The starting design was a nanobody (VHH) set against a DUF192 domain-containing protein from Pseudomonadota.

Target sequence: MYRVDAEVAETSGRRAQGLMGRERLLPHEGMVFVFPEQRAHCMWMRNTPLPLSVAFIDEAGRIINIEQMQPHTEDNHCAARPARYALEMNLGWFAQKGLGPGATVRGLKALPPPQ

Starting binder sequence: QVQLVESGGGLVQAGGSLRLSCAVSGRTLSRYFSGWFRQAPGKEREFVATIASRGDYTLYADSVKGRFTISRDTAKNMVFLQMNSLKIEDTALYYCAVLEPDPNSRYFNRDDMSYWGQGTQVTVSS

A model of the two together, with the target as the first chain:
Amino acid sequence: MYRVDAEVAETSGRRAQGLMGRERLLPHEGMVFVFPEQRAHCMWMRNTPLPLSVAFIDEAGRIINIEQMQPHTEDNHCAARPARYALEMNLGWFAQKGLGPGATVRGLKALPPPQ
Amino acid sequence: QVQLVESGGGLVQAGGSLRLSCAVSGRTLSRYFSGWFRQAPGKEREFVATIASRGDYTLYADSVKGRFTISRDTAKNMVFLQMNSLKIEDTALYYCAVLEPDPNSRYFNRDDMSYWGQGTQVTVSS
């Protein structure tokens, strides 16, 4: 079991901003996106200088897929199935911890509701 | 004004192939996340394939992986869908669609395309 210290992006403004312009994350820090609907969300790295991995997560808290994202790229990285959450960590974090599709992320239902 | 016109649909036997084309006018294709969607009678429109605005990242629905290929020709402002090994369940009205992503947002929804074509019918018979 691995603990993360995530900023919460529960509003449309916080989700839109994400980690744009952020220059550092400590190894256990990240951002969790809380979406209003379980949908096929896609992310890109415009204006985002940190190299990131993103896990798309369903309503039950299970990882659907994980994408590796390079800084300042405009490739689209999409949930393979409808996702309720996305968790961004430093690039490679999930792989280093041996986490992949089907792994459970706990504590998501306690987050502020999406707006 | 952005307009999308699909062509290349038709009747084909199972196991056959078709190539769909989508001509995009009004704005250059290099600014768009592009895709193909389909809708069978009595069903909701579903994602088939998408291609990133920069041209070389593609995503496919599980039901079409290995059989369908999305591509584009930015010089001609066209998007294509090569459909091989067609199955009866591929029968649907096929739509081309494009999205101009908000440059101030980290995310978008794959299904919230900005502009849609009128569709081209693909009918697969046994």

All structures and outcomes here are model predictions, untested by experiment. Residues are numbered sequentially along each chain, without an antibody numbering scheme.

The binder's CDR3 lay along the target, with Arg106, Phe108 and Arg110 forming backbone hydrogen bonds to target Trp44, Cys42 and Ala40, respectively. Binder Tyr107 rested against a target helix at Arg15 and Ala16, and binder Asp112 paired with target Arg39. CDR2, joined by Phe33 of CDR1, met the target loop running from Glu74 to Cys78. Each mutant was built on the best design so far, the incumbent, and compared with it.

## Mutant 1: P101L

The predicted consequence of P101L for complex formation was a gain, and this mutant became the incumbent. In CDR3, Pro101 had rested against target Trp44, and leucine kept that contact. Its larger, more flexible hydrocarbon side chain may have fitted the indole ring better. Elsewhere, binder Tyr57 picked up a contact with target His77.

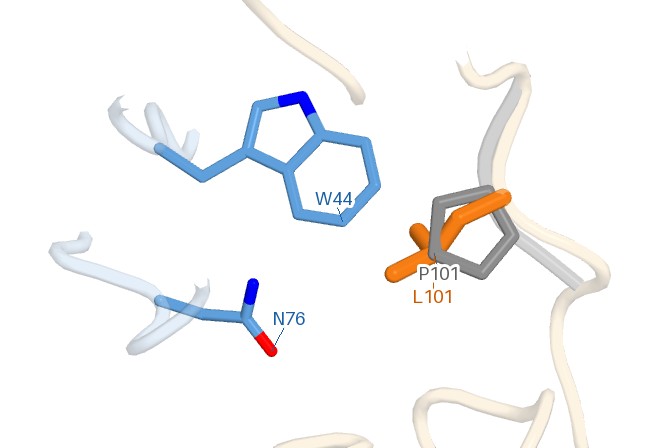
P101L beside target Trp44 and Asn76, with the old side chain in gray, the new one in orange and target residues in blue. In every panel, a dashed line is a polar contact in that particular model; some don't hold up in repeat predictions, and the text doesn't count them.

## Mutant 2: R106Y

After R106Y, the interface was predicted to be far less stable, and the incumbent stayed. Binder Arg106 had nestled against target Ala16, Met20, Met43 and Thr48, hydrogen-bonded to the backbone of target Trp44, and formed a salt bridge with target Glu88. The mutant could not be placed reliably, so its contacts were unknown. A rigid, neutral ring presumably could not replace a long, flexible side chain ending in a positive charge.

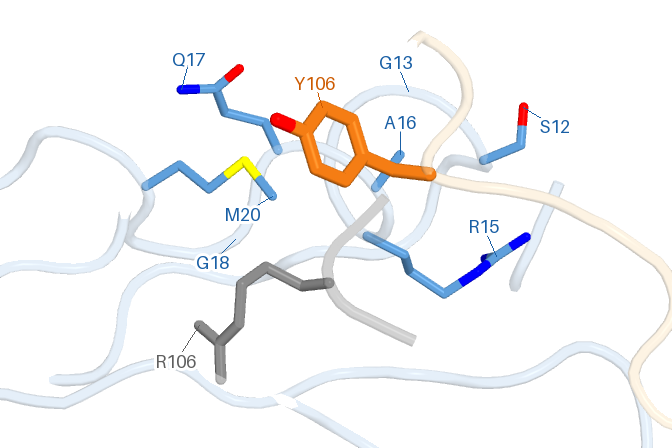
R106Y laid onto the incumbent's pose, near target Arg15, Ala16, Gln17 and Met20.

## Mutant 3: S53H/S105V

With S53H/S105V in place, the binder underperformed the incumbent in predicted binding, and both mutations were dropped. In CDR2, Ser53 had made a backbone hydrogen bond to target Asn76. Histidine instead leaned against target Trp44 and Glu74, hydrogen-bonding to the latter. In CDR3, Val105 kept serine's contacts with target Ala16 and Trp44.

Meanwhile, binder Asp56 came close to the like-charged target Asp75, and binder Tyr57 and Arg106 lost their packing against target His77 and Thr48, respectively. Added bulk may have unsettled the surrounding interface, though neither mutation could be blamed alone.

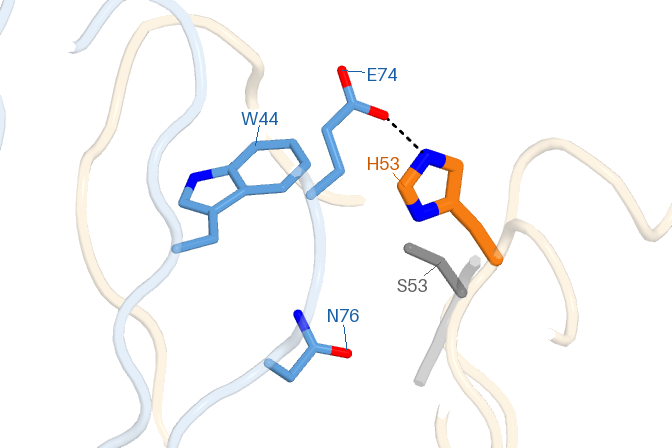
S53H with target Trp44, Glu74 and Asn76.

## Mutant 4: Y32F/G55S

The Y32F/G55S mutant was computed to bind more strongly than the incumbent, and both mutations were carried forward. Position 32 in CDR1 had no consistent target contact as either residue. In CDR2, Gly55 had only grazed target Asp75, whereas serine hydrogen-bonded to it. A small hydroxyl donor suits a carboxylate, making this a plausible source of the gain, but a contribution from Y32F could not be excluded.

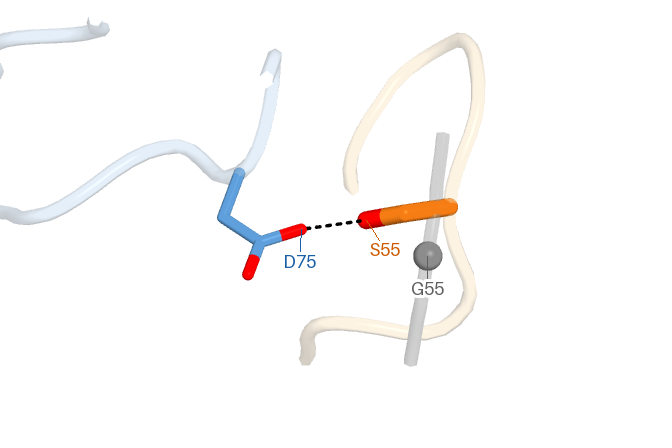
G55S beside target Asp75.

## Mutant 5: F108Y

F108Y impaired predicted binding and was not kept. Binder Phe108 had packed against target Cys42 and Asn76. Tyrosine preserved the backbone hydrogen bond with Cys42 but lost both packing contacts. The added hydroxyl, which needs both room and a polar partner, may have displaced the ring from a close fit.

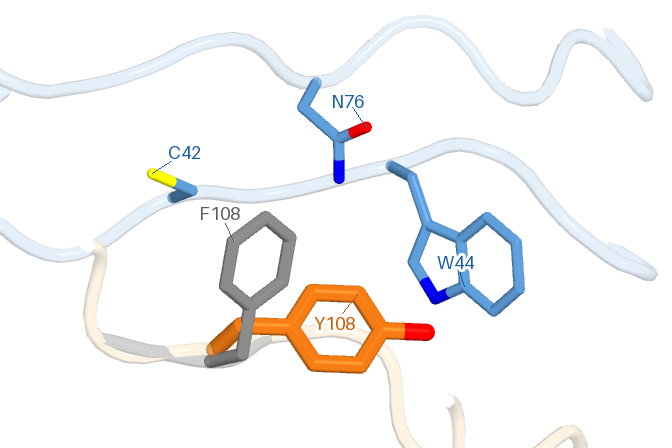
F108Y with target Cys42, Trp44 and Asn76.

## Mutant 6: Y57S

The Y57S form was predicted to grip the target about as tightly as the incumbent, which was retained. In CDR2, Tyr57 had hydrogen-bonded to target Glu67 and His77 and lain across Asp75, Asn76 and His77 of the target loop. Serine kept only the contact with Asp75. The contacts did not explain this tolerance, although exposed hydrogen bonds often add little because water can replace them.

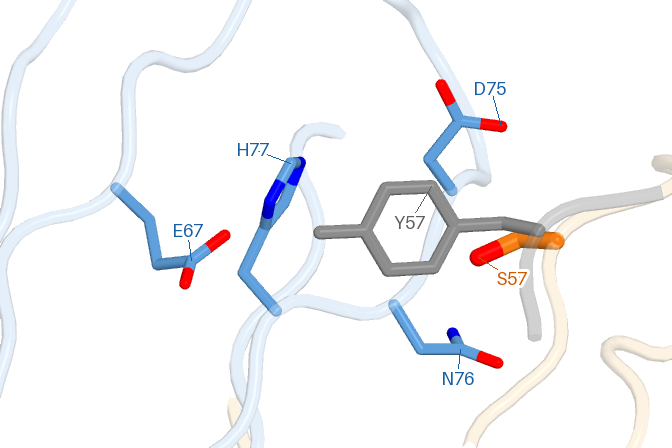
Y57S with target Glu67, Asp75, Asn76 and His77.

## Mutant 7: D102G/R106S

For D102G/R106S, the computed effect on complex formation was a large loss, and the pair was discarded. No dependable bound arrangement emerged. Binder Asp102 had only brushed target Trp44, while Arg106 had supplied extensive packing and the salt bridge to target Glu88. Serine has neither the reach nor the charge for that role, which suggested one cause. Glycine might also have loosened CDR3, and the two effects were not separated.

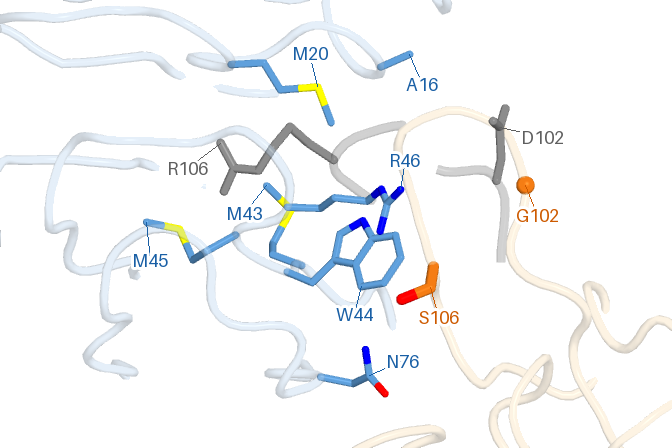
D102G/R106S laid onto the incumbent's pose, near target Ala16, Met20, Met43 and Trp44.

## Mutant 8: Y57M

The modelled interface after Y57M was about as stable as before, so tyrosine stayed. Binder Met57 packed against target Asp75 and His77 without tyrosine's hydrogen bonds, and binder Ser55 gained packing against Asp75. Together with the serine result, this suggested that position 57 needed neither an aromatic ring nor those bonds.

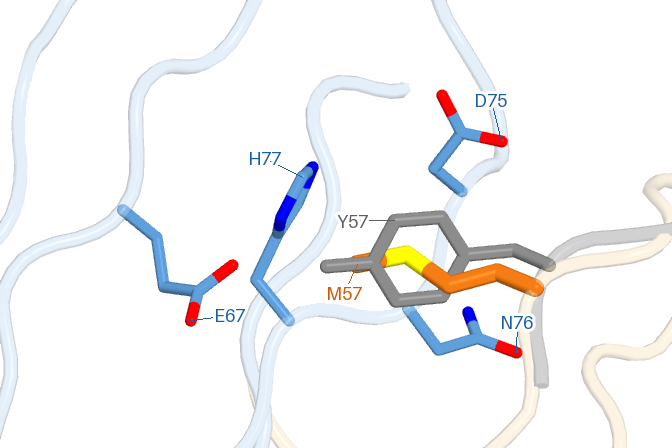
Y57M with target Glu67, Asp75, Asn76 and His77.

## Mutant 9: F108A

With F108A in place, the binder fell far below the incumbent in predicted binding and was set aside. Alanine retained the backbone hydrogen bond with target Cys42, but the packing against target Cys42 and Asn76 disappeared. Tyrosine had lost the same contacts at a smaller cost, so the space left by removing the ring may have added to the penalty.

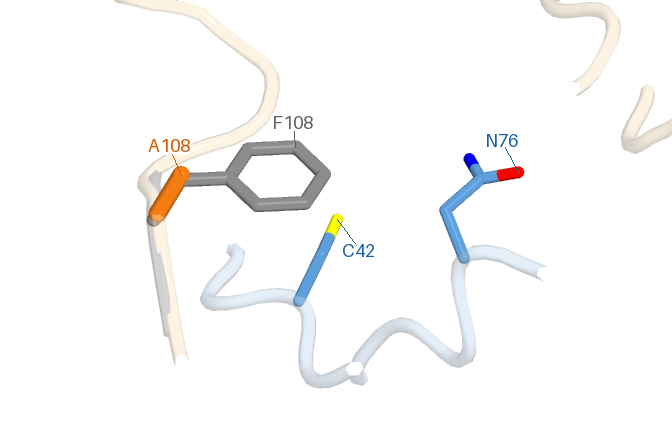
F108A with target Cys42 and Asn76.

## Mutant 10: R54K/D102M

The R54K/D102M mutant was computed to bind far more weakly than the incumbent and was not adopted. In CDR2, Arg54 had packed against target Glu74 and formed a salt bridge with it, despite lying near the positive target Arg46. Lysine lost both interactions with Glu74 while remaining near that like charge. Binder Met102, like the aspartate before it, scarcely reached target Trp44. Losing an attraction while keeping a repulsion could explain the result, as could a change in CDR3 shape without Asp102.

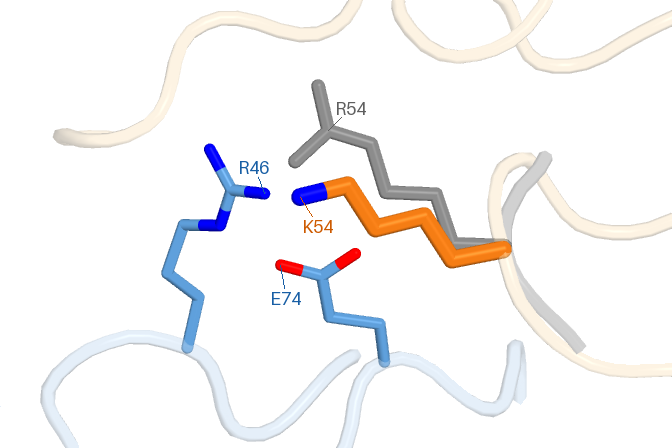
R54K with target Arg46 and Glu74.

## Mutant 11: R106L

R106L was predicted to impair binding severely, and arginine was kept. The mutant's position on the target could not be assigned with confidence. Leucine can mimic arginine's hydrocarbon stem, but its side chain cannot pair with target Glu88 or donate a hydrogen bond to the backbone of target Trp44. As with tyrosine, hydrophobic bulk alone appeared insufficient.

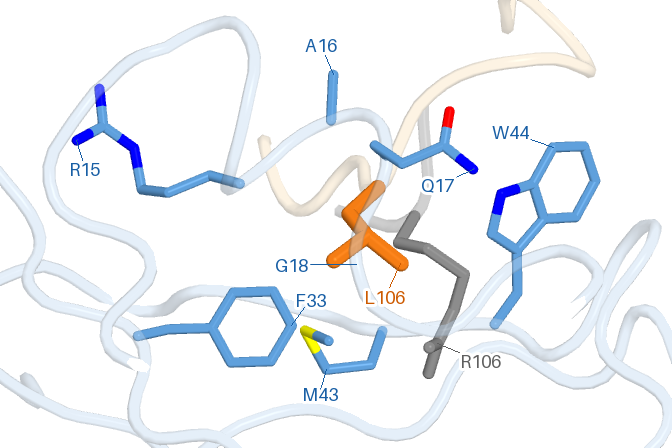
R106L laid onto the incumbent's pose, near target Arg15, Ala16, Met43 and Trp44.

## Mutant 12: F33G

The F33G form was predicted to hold the target far less tightly and was dropped. The ring of binder Phe33 had rested on target Asn76, which glycine hardly reached. Removing it probably uncovered part of the surface that binder Phe108 also contacted, and glycine may have made CDR1 more flexible.

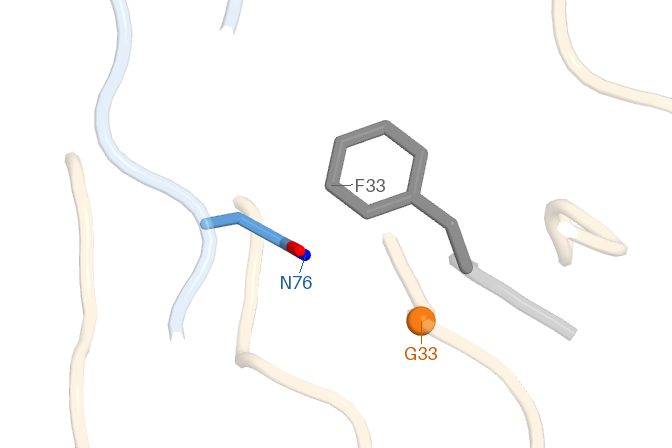
F33G beside target Asn76.

## Mutant 13: S55G/F108L

S55G/F108L brought a large predicted loss in complex formation, leaving the incumbent unchanged. Returning binder position 55 to glycine removed the hydrogen bond to target Asp75. Binder Leu108 kept its backbone bond and packing with target Cys42 but lacked phenylalanine's contact with target Asn76. Binder Tyr57 also lost its hydrogen bond to target Glu67 and its packing against target His77. Both mutations plausibly loosened the hold on the Asp75 and Asn76 stretch of the target, in unknown proportions.

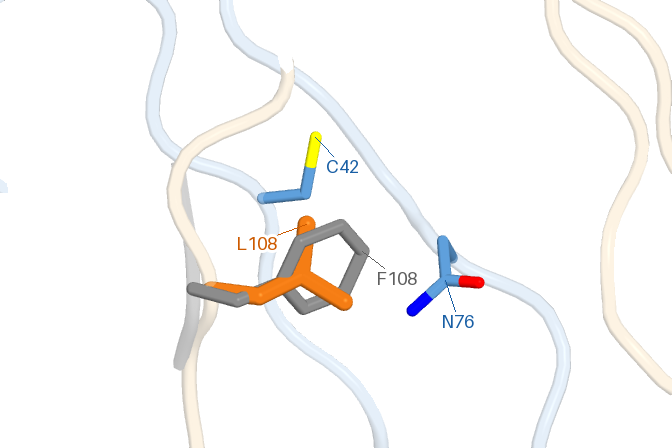
F108L with target Cys42 and Asn76.

## Mutant 14: L99K

After L99K, the interface was predicted to be more stable, and this mutant became the incumbent. Position 99, near the base of CDR3, made no lasting target contact as leucine or lysine, so the contacts did not explain the gain. An indirect effect on loop shape or charge balance was possible.

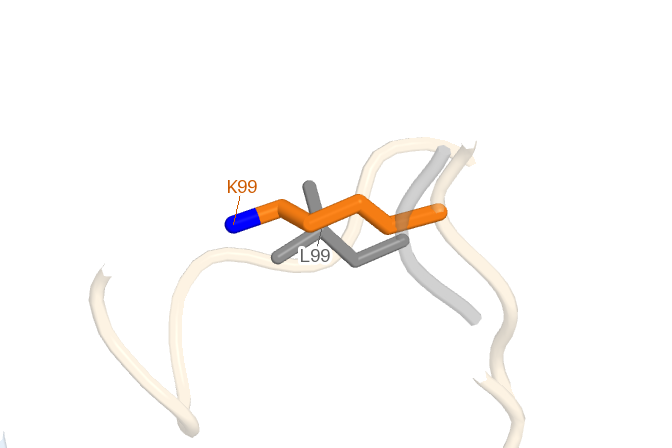
L99K, with no target residue close enough to be drawn.

## Mutant 15: N109Y

With N109Y in place, the binder roughly matched the incumbent in predicted binding, and asparagine was retained. In CDR3, Asn109 had packed against target Arg39 and hydrogen-bonded to both that residue and the backbone of target Ala40. Tyrosine gave up those bonds and lay against target Arg39 and His41. Broader aromatic packing may have offset the lost polar interactions.

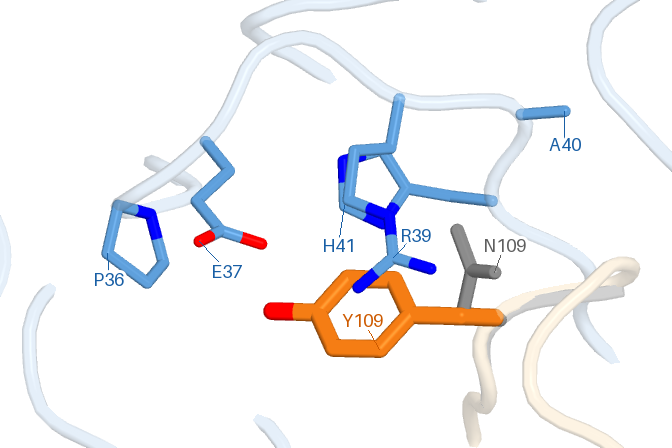
N109Y near target Arg39, Ala40 and His41.

## The best design and what the target favored

The best design carried Y32F/G55S/L99K/P101L. It was predicted to bind far better than the starting nanobody, and its interface was modelled with confidence.

Final binder sequence: QVQLVESGGGLVQAGGSLRLSCAVSGRTLSRFFSGWFRQAPGKEREFVATIASRSDYTLYADSVKGRFTISRDTAKNMVFLQMNSLKIEDTALYYCAVKELDPNSRYFNRDDMSYWGQGTQVTVSS

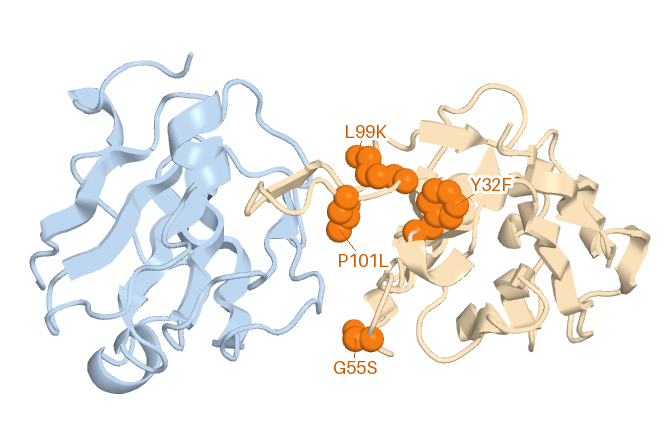
The final complex, with the target in pale blue, the binder in pale orange and the side chains changed by Y32F/G55S/L99K/P101L as orange spheres.

The predictions favored a CDR3 paired with the target's backbone and anchored by closely fitting side chains. Binder position 106 called for arginine, combining long reach with a positive charge for target Glu88. Position 108 called for phenylalanine against target Cys42 and Asn76, with the ring of binder Phe33 also covering Asn76.

Around that core, they favored hydrophobic leucine at binder position 101 against target Trp44 and, for unclear reasons, lysine at 99. A small hydrogen-bond donor at binder position 55 facing target Asp75, and arginine at 54 beside target Glu74, were supported only by paired mutations. Binder positions 57 and 109 tolerated the substitutions tried, despite losing hydrogen bonds.

The predictions argued against neutral replacements for binder Arg106, shrinking or hydroxylating Phe108, and stripping the ring from Phe33. More tentatively, they cautioned against changes that brought binder Asp56 close to target Asp75, even when those changes created new contacts nearby.